User: What is the target, and what is its site like?

Model: It is At5g61220, a Brassicaceae protein, or possibly one domain of it. The site is a helical surface mixing basic, hydrophobic and small polar residues. Every structure and outcome here is computed, with no laboratory measurement behind it.

User: The target sequence is: MVSSSEVLSLCRALLRAGRQFPDYNIREYSKRRTLDGFRMNKNLTDPSKVTEAYAEAKKQLFVAERVLKVYLAYPPKTKNIMEVKLQ

The starting nanobody is: QVQLQESGGGLVQAGGSLRLSCAASGGLNEEDLIAWFRQAPGKAREFAAGIIWNVDVSDYEDSVKGRFTISRDNAKNTMYLQMNSLKPEDTAVYYCAADTSGTDGDITNEDSFDYWGKGTQVTVSS

Numbering runs sequentially along each chain, without an antibody scheme. How does predicted affinity change with the binder swaps V55A and D99N?

Model: It holds steady. These trim a CDR2 side chain and remove a CDR3 charge, but neither design is placed reliably on the target. The start remains the working design, on which each round builds.

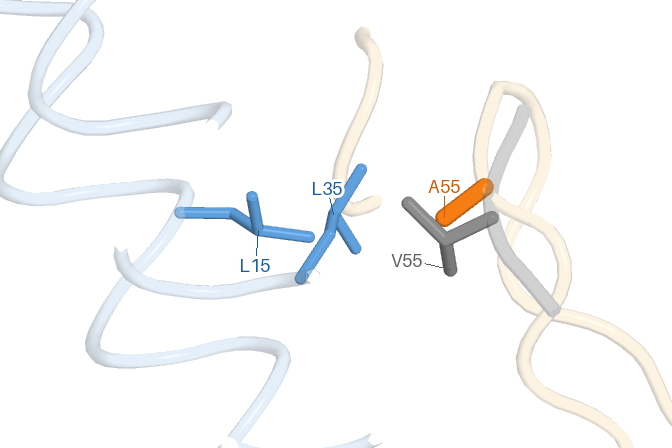
V55A near target L15 and L35, with the old side chain gray, the new one orange and target residues blue. Dashes in these pictures mark polar contacts in a single prediction; the description keeps to bonds found in a majority of the models.

User: Does the S101I and I107M variant bind more or less avidly?

Model: About equally, by prediction. CDR3 gains a hydrophobic residue and a flexible methionine, yet the pose stays uncertain.

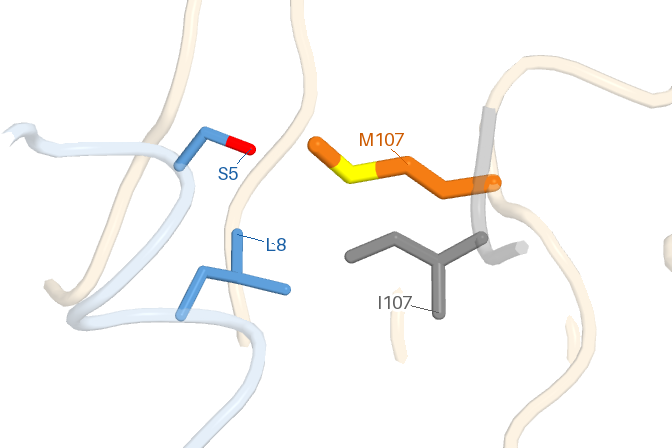
I107M near target S5 and L8, with the old binder overlaid on the new pose.

User: Do I52D and G102W leave binding intact?

Model: No, they impair predicted binding. They add charge to CDR2 and bulk to CDR3, but no dependable contacts show which matters.

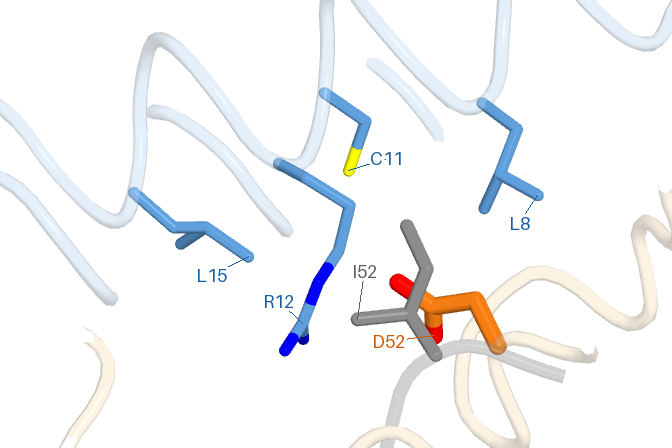
I52D near target L8, C11, R12 and L15.

User: Should E31L, D32T and S101N enhance or reduce affinity?

Model: Neither is expected. CDR1 sheds two acids, CDR3 gains an amide, and the placement remains unresolved.

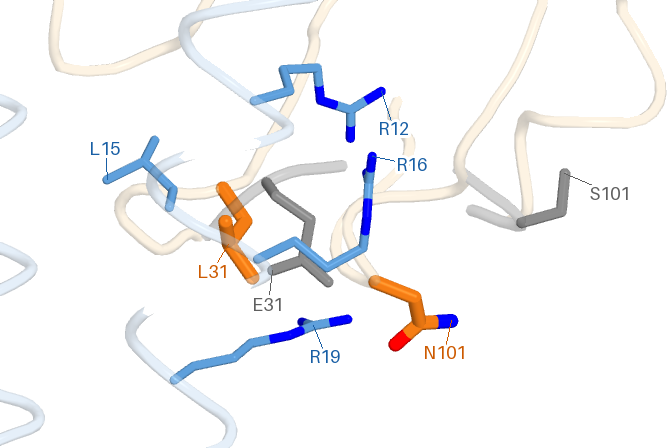
E31L and S101N near target R12, L15, R16 and R19.

User: Claim: L33R with T103S makes a better binder. Agree?

Model: Disagree; it is predicted to bind worse. Arginine may suit a basic surface poorly, though no trustworthy pose supports that inference.

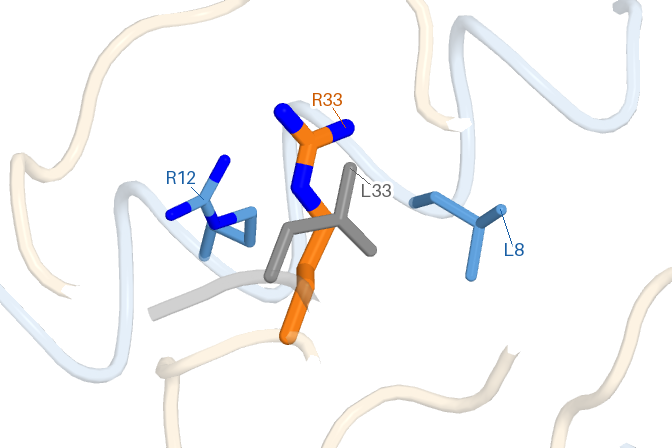
L33R near target L8 and R12.

User: Rank the E31Y, D32R and D56R variant against the working design.

Model: The working design is predicted to be stronger. Losing three acids and adding two arginines could cause repulsion, but the contacts are unknown.

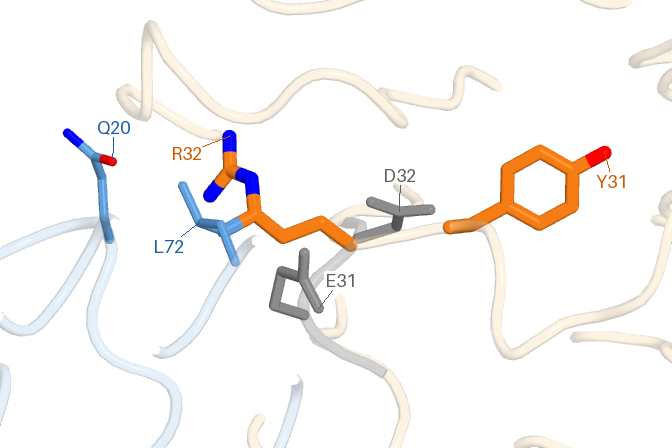
E31Y and D32R near target Q20 and L72, with the old binder overlaid on the new pose.

User: What does I52L do to predicted affinity?

Model: It stays about level. Moving a branch in this CDR2 side chain leaves the docking unsettled.

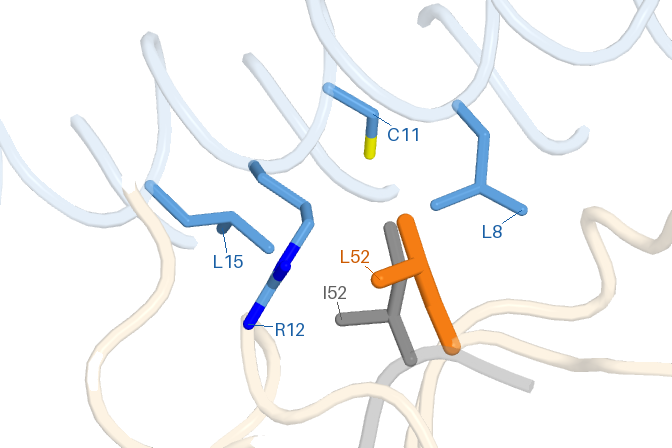
I52L near target L8, C11, R12 and L15.

User: Is the I107T variant more or less avid?

Model: About equally avid, as modelled. This CDR3 position becomes smaller and more polar, still without a reliable pose. No swap so far is kept.

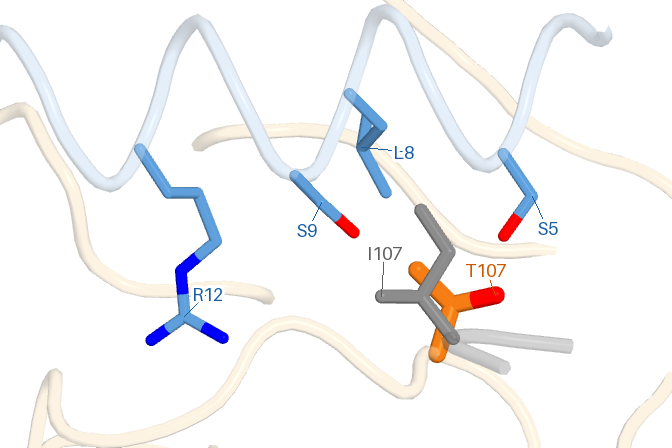
I107T near target S5, L8, S9 and R12.

User: Does E30D preserve binding?

Model: Yes, and predicted binding improves greatly. A credible pose emerges, with D30 in CDR1 resting against target K31 and forming a salt bridge to it. The charge is unchanged, so the shorter side chain presumably positions it better. This becomes the working design.

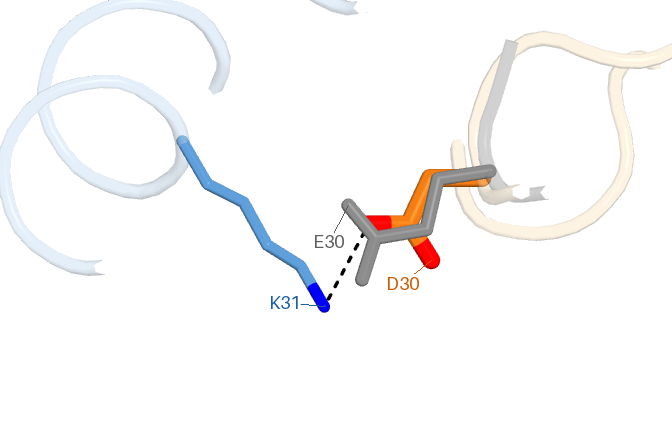
E30D beside target K31.

User: Are L33T, N54G and I107T expected to enhance or reduce affinity?

Model: They are expected to enhance it, and all are kept. Binder L33 lay against target R12; T33 hydrogen-bonds to it. Binder N54 grazed target L35; G54 makes a backbone hydrogen bond to target R39. Binder I107 had no steady partner; T107 meets target L8 and R12.

The pose shifts, moving binder D30's salt bridge from target K31 to R39. Pairing the target's arginines plausibly helps, but no single swap can be credited, and I107T alone changed little in the starting design.

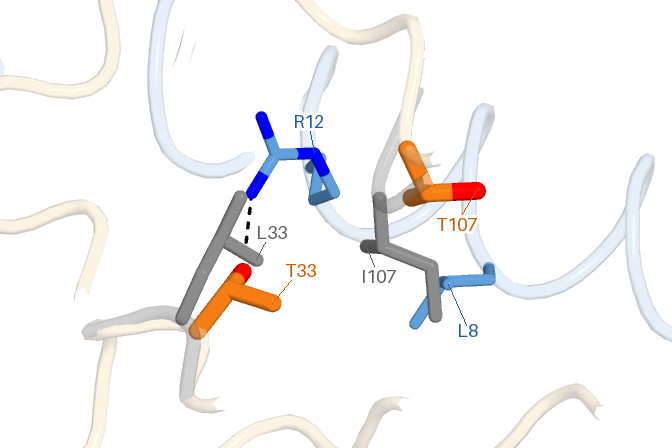
I107T and L33T near target L8 and R12, with the old binder overlaid on the new pose.

User: Claim: I52V, V55L and D59N improve the binder. Agree?

Model: Disagree; predicted binding is far worse, and the pose becomes unreliable. In the working design, I52 touches target L8 and C11, V55 touches target L35 and R39, and D59 hydrogen-bonds to target S4. This CDR2 surface may need a close fit, though the swap responsible is unclear.

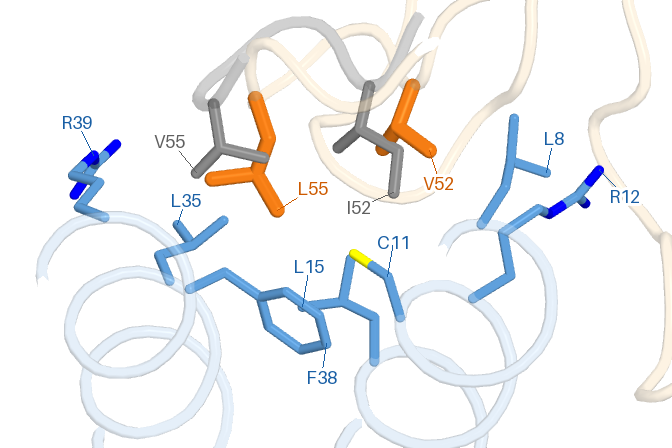
V55L and I52V near target L8, C11, L35 and R39.

User: Which is stronger, the working design or its D30Y, I52F and D59S variant?

Model: The working design, by a wide predicted margin. The variant has no dependable placement. Tyrosine cannot replace binder D30's salt bridge to target R39, and phenylalanine may crowd target L8 and C11, but these effects cannot be separated from the loss of binder D59.

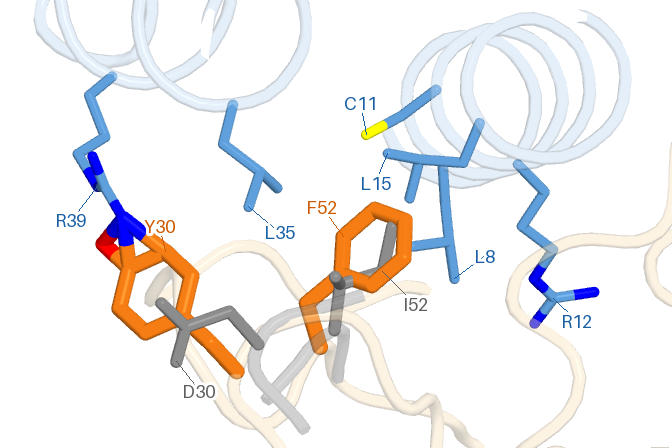
I52F and D30Y near target L8, C11, L35 and R39.

User: Describe the change in predicted affinity from D59Y.

Model: It falls. Binder D59 hydrogen-bonds to target S4 and touches S4, S5 and L8; tyrosine keeps only L8. The pose shifts, breaking the bonds from binder D30 and G54 to target R39, while D30 returns to target K31. A small acid seems better suited to these serines, so D59 stays.

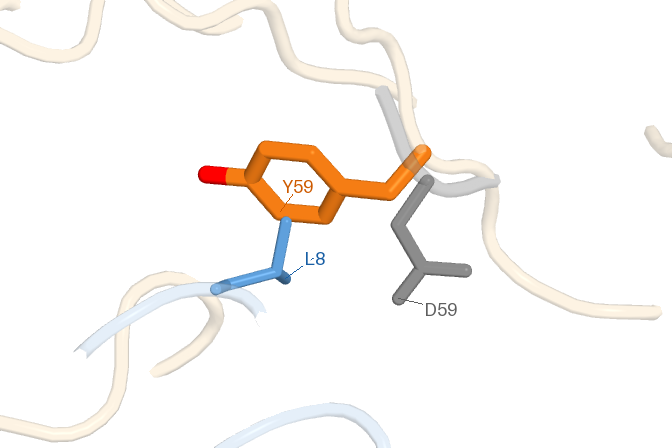
D59Y beside target L8, with the old binder overlaid on the new pose.

User: With V55A and G102L, is binding more or less avid?

Model: More avid, by prediction, and both carry forward. Binder A55 keeps valine's contact with target L35 but gives up R39. Binder G102 only brushed target R16 and R19, whereas L102 lies against R12, L15 and R19. Binder T100 gains a backbone hydrogen bond to target R19, although binder D30 loses its salt bridge. Leucine may help by covering target L15 and the arginines' nonpolar stems, but this round does not isolate it.

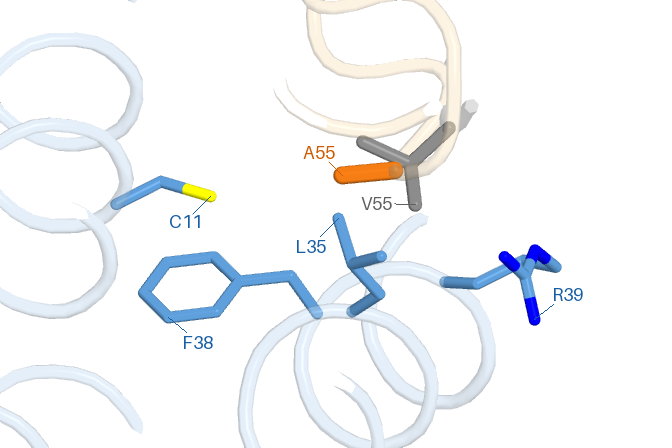
V55A near target C11, L35, F38 and R39.

User: Do G54L and D104P leave binding intact?

Model: No, predicted binding drops sharply, and neither is kept. Binder L54 retains the backbone bond to target R39 and adds packing against L35 and R39. Binder P104, like the aspartate, just skims target R16. Binder D32 gains a salt bridge to target R19, but binder D30 loses target L35 and binder L102 loses target R12. These contacts hardly explain so large a drop; both swaps restrict the backbone, which may strain the loops.

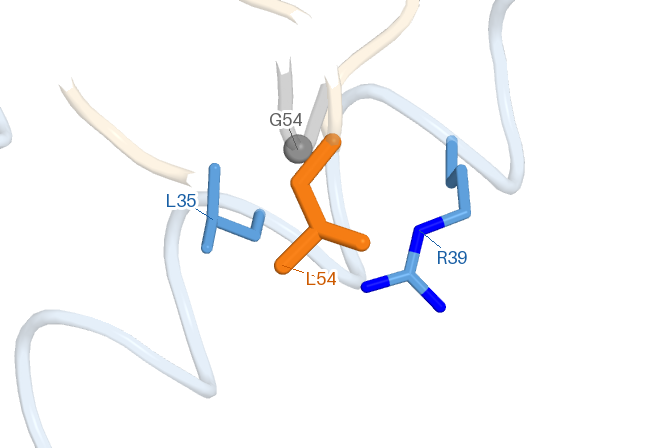
G54L near target L35 and R39.

User: Would D56E, T100R and G105L be enhancing or reducing?

Model: They are expected to be enhancing, and all join the working design. Binder E56 keeps aspartate's salt bridge to target K42 and also reaches R39. Binder R100 retains threonine's backbone bond to target R19. Binder G105 scarcely met target R12; L105 bonds to it through the backbone and covers R12, A13 and R16. The broader packing may explain the shared gain.

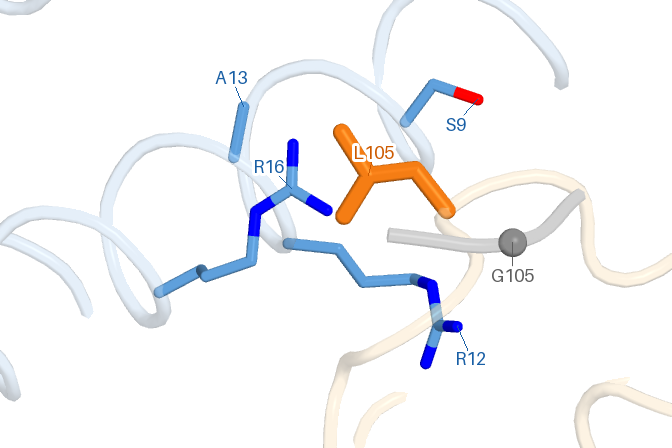
G105L near target S9, R12, A13 and R16.

User: Claim: T33I, D99L and L102I give a better binder. Agree?

Model: Disagree; modelled binding is much worse, so the working design stands. Binder T33's hydrogen bond and D99's salt bridge to target R12 both become simple packing. Binder I102 keeps target R12 and R16, but loses L15, R19 and the backbone bond to R16. Depriving target R12 of two polar partners is probably costly, though the reshaped side chain at binder position 102 may contribute.

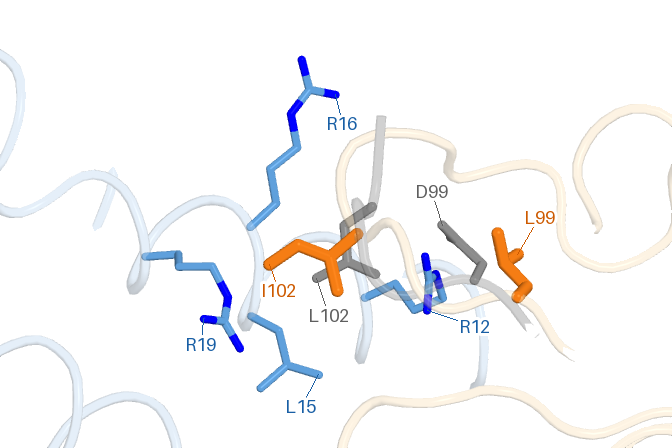
L102I and D99L near target R12, L15, R16 and R19.

User: Rank A55Y with S58R against the working design.

Model: The working design is predicted to be far stronger, and it stays. Binder A55 touches only target L35; Y55 adds C11, L15 and T34, plus a hydrogen bond to the target's K31 backbone. Binder R58, like serine, merely grazes target S4 and L8. Meanwhile, binder D30 loses target L35 and a salt bridge with target R32, and binder E56 loses target R39. Tyrosine may displace its neighbours, or the added positive charge may be unwelcome.

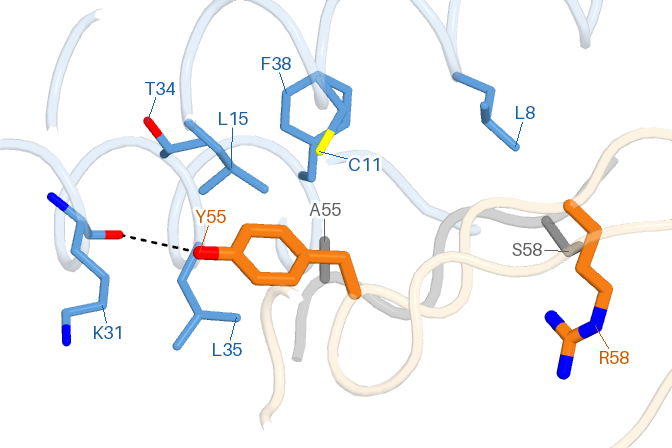
A55Y and S58R near target L8, C11, L15, K31, T34 and L35.

User: Which design is best overall?

Model: The one carrying E30D, L33T, N54G, V55A, D56E, T100R, G102L, G105L and I107T. It has a confidently modelled interface and is predicted to bind far better than the start.

Its sequence is: QVQLQESGGGLVQAGGSLRLSCAASGGLNDEDTIAWFRQAPGKAREFAAGIIWGAEVSDYEDSVKGRFTISRDNAKNTMYLQMNSLKPEDTAVYYCAADRSLTDLDTTNEDSFDYWGKGTQVTVSS

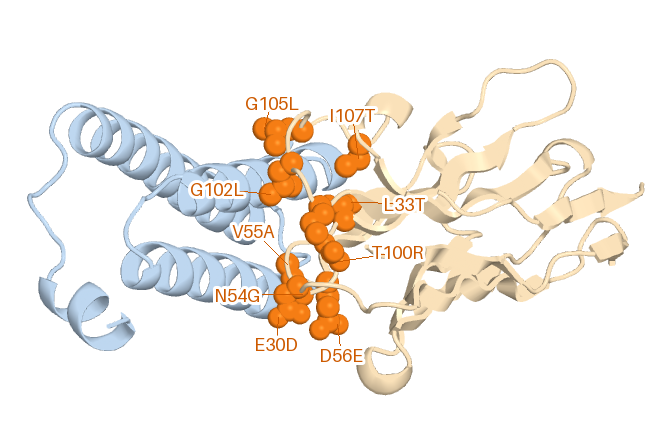
The final complex, with the target pale blue, the binder pale orange and side chains that differ from the start as orange spheres.

User: What does this target want from a binder?

Model: The predictions favor polar partners for its basic residues, with fitted hydrophobic packing alongside. Binder acids D30, E31, E56 and D99 pair with target R32, R19, K42 and R12 respectively, and binder T33 also hydrogen-bonds to that R12.

In CDR3, they favor leucines at 102 and 105 over the target's R12 to R19 stretch, where the loop's backbone bonds to arginines, and threonine at 107 beside target L8. In CDR2, they favor aliphatic I52 and V57 around target L8, small residues at 54 and 55, and aspartate at 59 by target S4 and S5.

They disfavor bulk at binder positions 54, 55 and 59, nonpolar replacements for target R12's polar partners, and trading acids for arginines. Only the preferences at binder positions 30 and 59 rest on single swaps; the others are inferred from grouped swaps and modelled contacts.